# Designing a minibinder against a phosphatidylinositol transfer protein domain

The target was a phosphatidylinositol transfer protein N-terminal domain-containing protein from Opisthokonta, possibly represented here by a single domain.

Target sequence: MLTKEYRITLPLSVEEYHVGQLYGVAEMSKRETGGGEGVEVVANEPFSGQPLFHGAYSSGQYTYKIYYLKKKVPLFIRMLAPEEALQIHEKSWNAYPYSRTVYSNPFMKSNFHLVIESLHTNDAGTTENIHRLPAEQWRSTSVVHVDIVKDPVNPTDYQPEEDPSKVTSHKTGRGPFQGTRWWEKVQPVMTCYKLVTADFRWFGLQARVERHIHDFERRLFLKFHRQVVCWLDQWYGLTLDDIRKLEDDTQEALQRQIESGEVRGTVVT

Starting binder, 72 residues: MSAKEREFREALEDVKELFDEGYLFPGIMMYIILLSQLLYSGLTPEEEKWAEEYARELEEAYLRYREAMRRR

Here is the predicted structure of the unmutated complex.
Amino acid sequence: MLTKEYRITLPLSVEEYHVGQLYGVAEMSKRETGGGEGVEVVANEPFSGQPLFHGAYSSGQYTYKIYYLKKKVPLFIRMLAPEEALQIHEKSWNAYPYSRTVYSNPFMKSNFHLVIESLHTNDAGTTENIHRLPAEQWRSTSVVHVDIVKDPVNPTDYQPEEDPSKVTSHKTGRGPFQGTRWWEKVQPVMTCYKLVTADFRWFGLQARVERHIHDFERRLFLKFHRQVVCWLDQWYGLTLDDIRKLEDDTQEALQRQIESGEVRGTVVT
Amino acid sequence: MSAKEREFREALEDVKELFDEGYLFPGIMMYIILLSQLLYSGLTPEEEKWAEEYARELEEAYLRYREAMRRR
Repeated sequence: MLTKEYRITLPLSVEEYHVGQLYGVAEMSKRETGGGEGVEVVANEPFSGQPLFHGAYSSGQYTYKIYYLKKKVPLFIRMLAPEEALQIHEKSWNAYPYSRTVYSNPFMKSNFHLVIESLHTNDAGTTENIHRLPAEQWRSTSVVHVDIVKDPVNPTDYQPEEDPSKVTSHKTGRGPFQGTRWWEKVQPVMTCYKLVTADFRWFGLQARVERHIHDFERRLFLKFHRQVVCWLDQWYGLTLDDIRKLEDDTQEALQRQIESGEVRGTVVT
Repeated sequence: MSAKEREFREALEDVKELFDEGYLFPGIMMYIILLSQLLYSGLTPEEEKWAEEYARELEEAYLRYREAMRRR
């Protein structure tokens, strides 16, 4: 079991990010080819009375998705792996500014899970142990800062419209964001504290597999948050009701191609 | 090459190494987990294309594994 806390500092307020993250998830769903194909939305519903984060949060939006991988893996995997091994189950409880997402596999059962817990606050990543882990667990948790400006991006994949150091928001006057410690020079400022626990239990292999899972999640966090910041003019000033309409319009556009299995309610981390 | 593609490529090499070390099913499960991370992040057409190319490399590693097991 490998636990890391990723801190992503953003030139946004926590209230703004609520809308921005939902916009980002919806926009990525629109850009995905074959989008809802192989994804089943089992649940997308309000929840209440579910004690989360030491009882501090108990209501919000619950989503449950199943990712069916059978058609996306090589033939030898389809022939060798049971159906249960070819599914990833995503359960998510969004009680903003807190969320919890659990990824599981019906074949591996208790031998695999990936848990992402997110908290959001108006600071520059300076709060220690915000997830209130027991002292032993906190001592074994690595803190990883994700810098949307300075962290390296492959030059061949570089898109200037997704580079916070090159983009200015006309609606807000924010950006471009440049230099070391750029967050000290701007207002507002917030941080996403993402506690990621990867647990892949296989004798002799656990550390190797868990490291790869973490490395990939870090990249997803970097890319997503660069996009959300660079798309500020597209979502700034929208309400949550506007986002729900956007999600509905996106679903209608995709239904001509595929199922209604795409993103609702779950915030990409 | 995108950041997603580079990370997937490095992980794919480790899956191939697991096959070469005789860990077929753990390697399959690692591949399934990593592929699911790509899928829930949203794939572009370009990303689907290079993921398919890497699937062929993984089949070659499986054939080496199968040949090694046949010799036992």

The site combined hydrophobic target residues, including L69, F76, L86, F107, F200 and W202, with a helix bearing R208, H212 and R219. The binder's second helix lay across it, flanked by the first and third. No experiment backs these structures or outcomes; all were computed.

## The central helix and its adjoining loop

Round 1 tried G42F, which left predicted affinity about unchanged. The binder's loop glycine had only grazed target M28 and E32, whereas phenylalanine rested against both and G35. Elsewhere, binder E21 lost its salt bridge to target R208. The starting design remained the current lead.

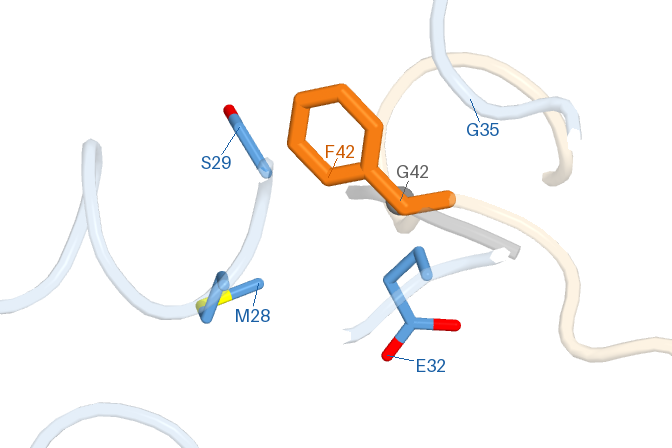
G42F near target M28, S29, E32 and G35, with the old side chain gray, the new one orange and target residues blue. Only one of the repeated predictions is pictured each time, with dashes for its possible hydrogen bonds; a bond that most other predictions lack is treated as absent in the text.

In round 2, the I32K variant was predicted to bind far more weakly than the current lead and was dropped. Isoleucine had nestled against target L69 and L86; with lysine, no reliable binding mode emerged. Burying a charge among leucines was the likely cost.

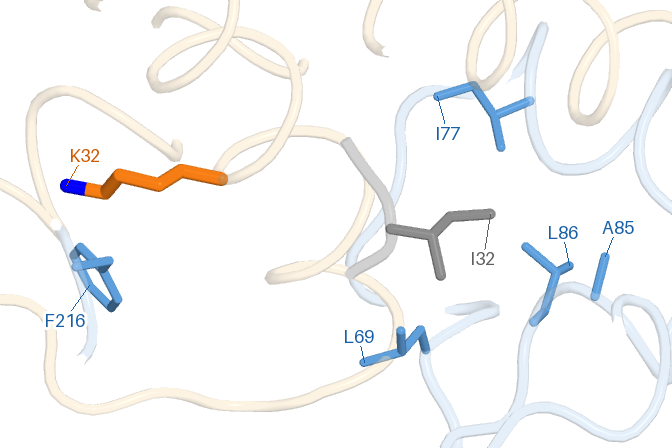
I32K, overlaid on the earlier pose, with target L69, I77, A85, L86 and F216.

## The flanks of the site

Bearing E10H/E59I in round 3, the binder was expected to bind less strongly, and both swaps were discarded. Position 10 still just brushed target H212, and position 59 still met target P74 and F76. Binder Q37 lost its hydrogen bond to the target's I213 backbone, but neither swap could be singled out as the cause.

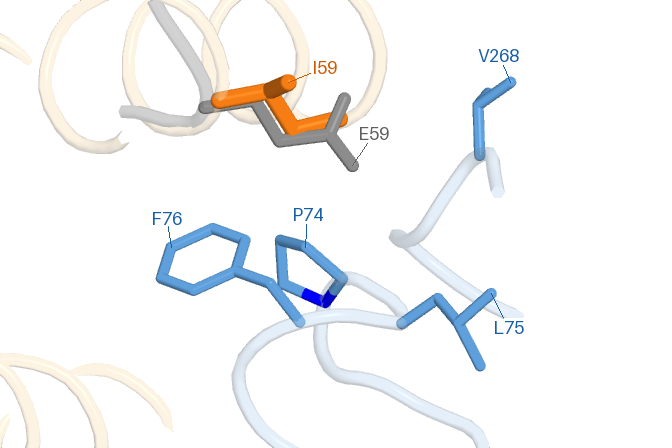
E59I with target P74, L75, F76 and V268.

Round 4 introduced K4R, which kept modelled affinity roughly level and was not retained. Lysine, in the first helix, had sat near the like-charged target K223. Arginine added contact with target N154 and R219 but lay close to the positive charges of both R219 and K223, perhaps cancelling any gain.

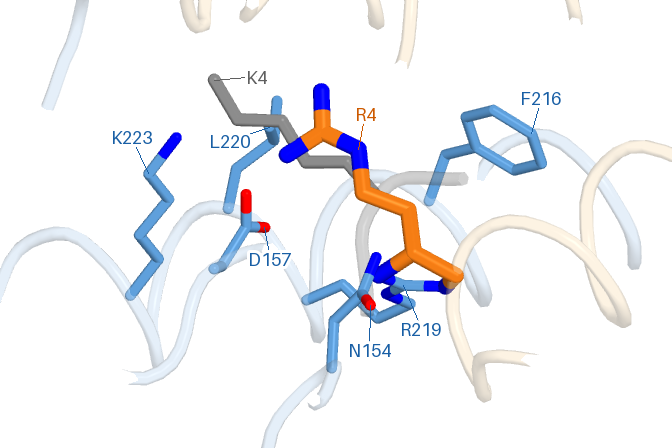
K4R with target N154, D157, F216, R219, L220 and K223.

In round 5, L18D/L35F was predicted to bind far more weakly than the current lead and was rejected. Binder L18 had leaned on target L205 and R208, and L35 on target K72. The variant could not be placed with confidence. Aspartate may have spoiled a nonpolar contact, or phenylalanine may have crowded the central helix; the pairing left this open.

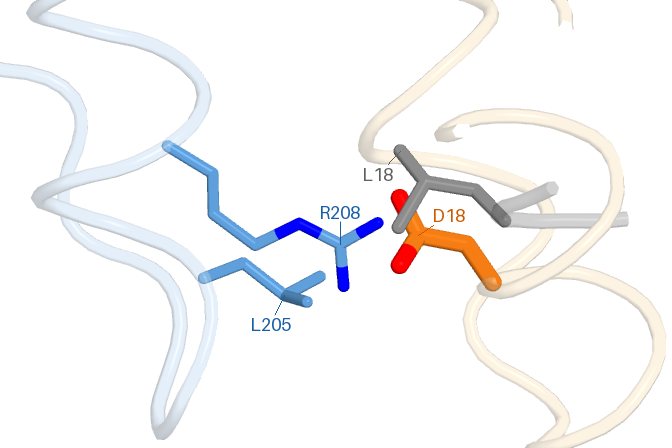
L18D, overlaid on the earlier pose, with target L205 and R208.

## The third helix and the loop before it

With T44L in round 6, the binder had about the same computed strength, so the lead stood. The loop threonine had scarcely reached target T33, while leucine lay against target K72. Contacts elsewhere came and went without a net benefit.

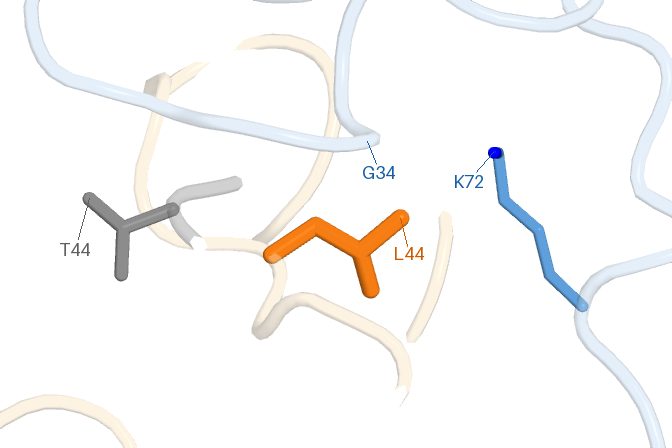
T44L with target G34 and K72, the old binder overlaid on the new pose.

Round 7 tested E48L, which made little difference to predicted affinity and was set aside. Glutamate had hydrogen-bonded to target T33, and leucine made no lasting contact. That bond therefore seemed dispensable in the starting design.

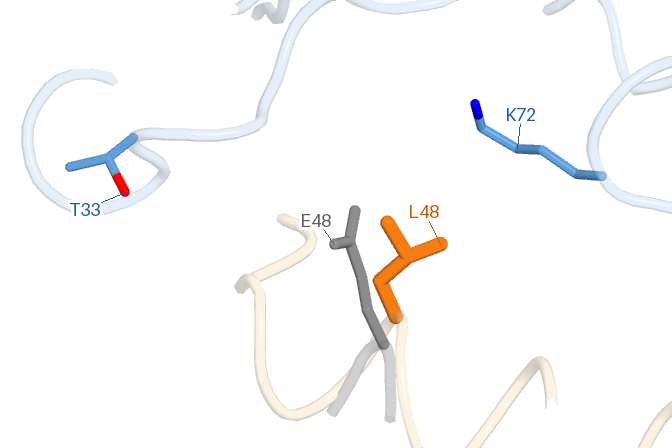
E48L with target T33 and K72.

In round 8, the A68R variant was predicted to bind more tightly and became the current lead. Neither alanine nor arginine, late in the third helix, held a steady target contact, so contacts did not explain the gain. An effect on the binder's own helix was one possibility.

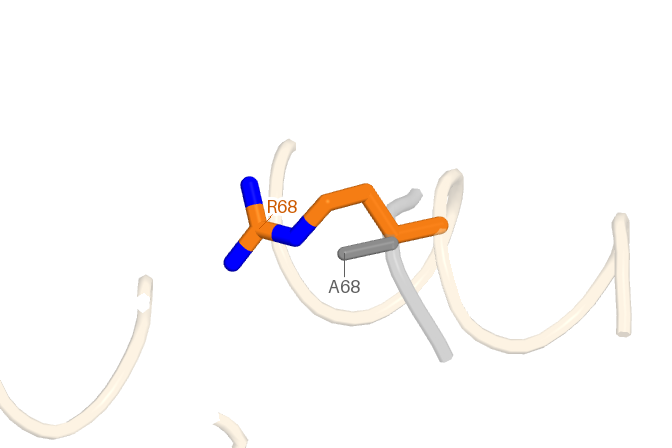
A68R, with no target residue close enough to draw.

## The first and third helices

Carrying K16I/E47D in round 9, the binder was expected to bind more strongly, and both swaps joined A68R in the current lead. Neither position touched the target consistently just before or after the change. Binder P26 moved from target W202 to F203, and binder Q37 traded its hydrogen bond to target I213 for one to H212. The benefit appeared indirect and could not be assigned to either swap.

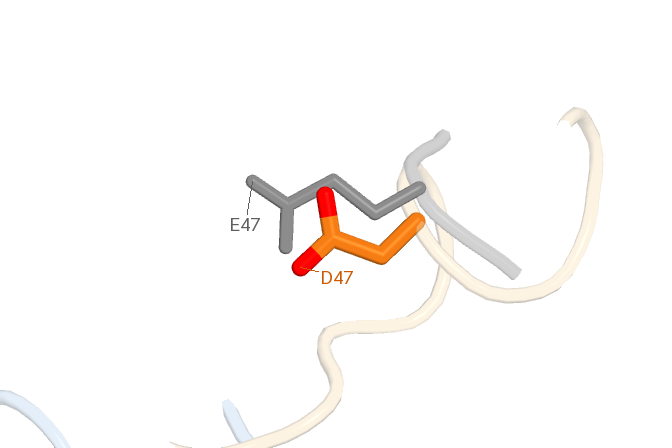
E47D, with no target residue close enough to draw.

Round 10 made A3Q, which held predicted affinity about steady and was not kept. Alanine already touched target N154 and hydrogen-bonded through its backbone to target D157. Glutamine preserved both, adding a hydrogen bond to N154 and contact with target R219. Polar bonds at an edge often gain little because water competes for them.

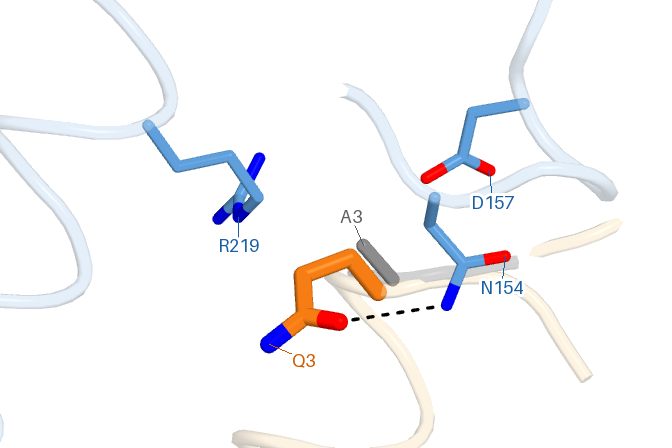
A3Q with target N154, D157 and R219.

In round 11, Y62F and the current lead were modelled to bind about equally, and tyrosine stayed. Both rings lay against target F76 and L80, suggesting that the hydroxyl contributed little at this hydrophobic patch.

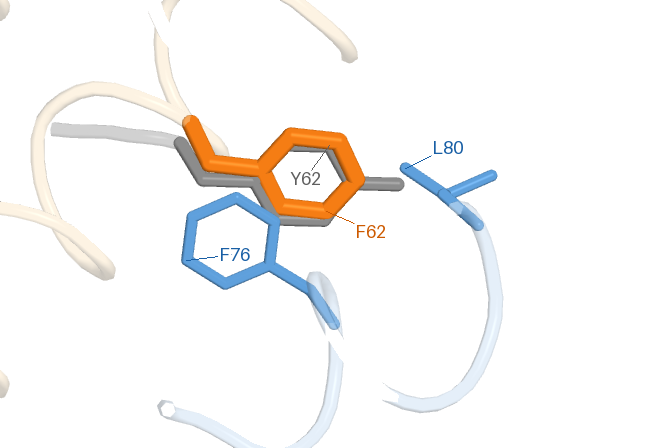
Y62F with target F76 and L80.

With A3E in round 12, the binder again showed roughly unchanged predicted strength, and alanine stayed. Like glutamine, glutamate added a hydrogen bond to target N154 and contact with R219, while keeping the backbone bond to D157. Position 3 seemed tolerant of both extra length and negative charge.

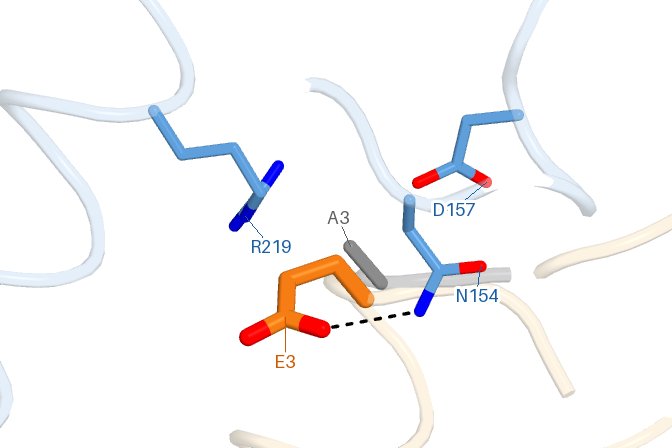
A3E with target N154, D157 and R219.

## Along the central helix

Round 13 brought S41K, which lowered predicted affinity and was discarded. Serine had fitted against target F216 and L220. Lysine kept only the L220 contact and approached target K223, and the binder shifted its pose. Added bulk and charge repulsion were plausible causes.

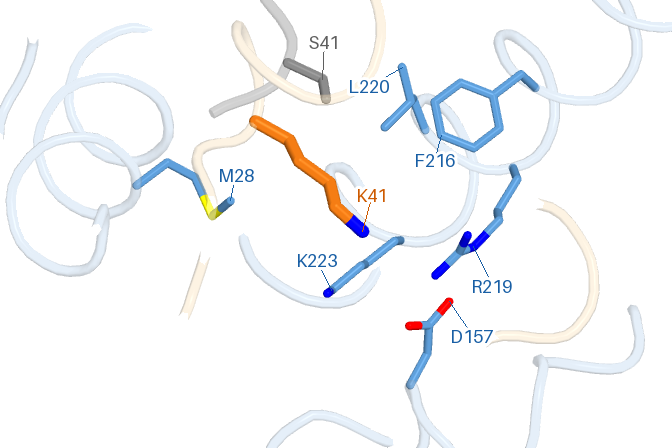
S41K with target M28, D157, F216, R219, L220 and K223.

In round 14, F25V/S36I was predicted to bind far more weakly than the current lead and was dropped. Binder F25 had spanned target P82, F107 and W202, whereas valine reached only W202. Position 36 touched target I88 as either serine or isoleucine. Losing the aromatic ring was a natural suspect, although crowding at 36 could not be excluded.

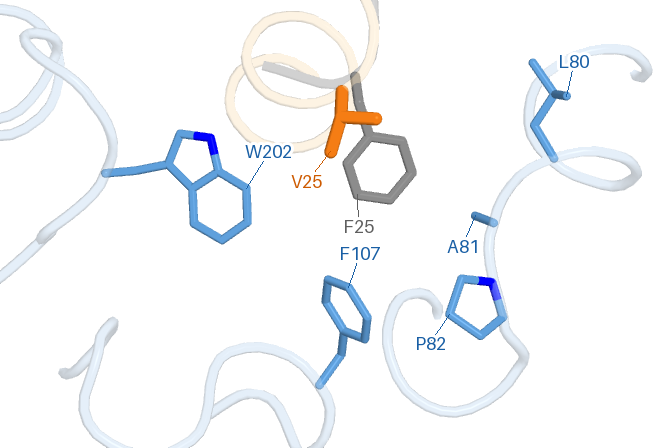
F25V with target L80, A81, P82, F107 and W202.

Bearing I33K/L58H in round 15, the binder was expected to bind far less strongly, and neither swap was kept. Binder I33 had sat among target F112, F200 and I213, and L58 against target F76. No dependable pose remained. A charge in that oily pocket probably hurt, but the more polar histidine may also have contributed.

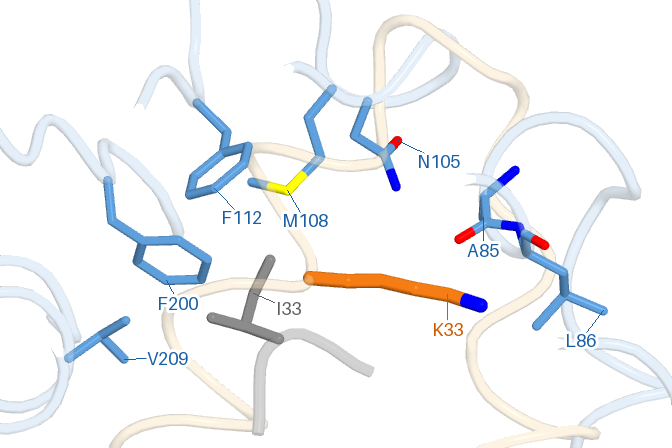
I33K, overlaid on the earlier pose, with target A85, L86, N105, M108, F112, F200 and V209.

Round 16 tried M29Q, which left computed affinity about the same and was not adopted. Methionine had touched target A85, F107, M108 and W202; glutamine retained the last two. Binder I33 gained contact with M108, perhaps compensating. A neutral polar side chain of similar length was thus tolerated here.

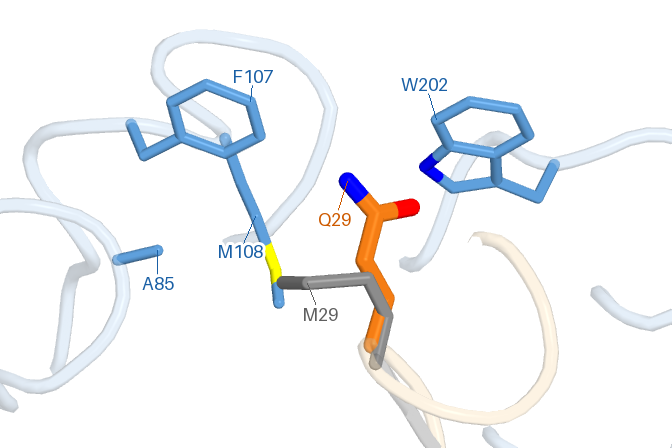
M29Q with target A85, F107, M108 and W202.

## The interface as a whole

The best design came from round 9 and carried K16I/E47D/A68R. It had a confidently modelled interface and was predicted to bind far better than the start, although none of its three new side chains steadily contacted the target.

Final binder: MSAKEREFREALEDVIELFDEGYLFPGIMMYIILLSQLLYSGLTPEDEKWAEEYARELEEAYLRYRERMRRR

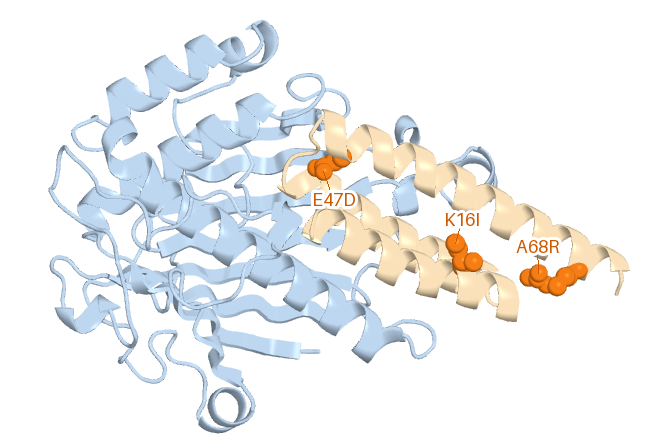
The final complex, with the target pale blue, the binder pale orange and side chains differing from the start as orange spheres.

The predictions favored a largely hydrophobic central helix on the binder, most clearly a nonpolar side chain at 32 against target L86. Paired swaps suggested, less certainly, keeping an aromatic ring at 25 by target F107 and W202, isoleucine at 33 by target F112 and F200, leucines at 18, 35 and 58, and a small residue at 36. Position 41 suited serine beside target F216 and L220, and either tyrosine or phenylalanine at 62 covered target F76 and L80.

Extra contacts from binder positions 3, 4, 42 and 44 brought no clear predicted gain. The changes to avoid were lysine at 32 or 41 and, more tentatively, charge at 18 or 33. The predictions favored preserving the hydrophobic contacts while varying positions outside the interface.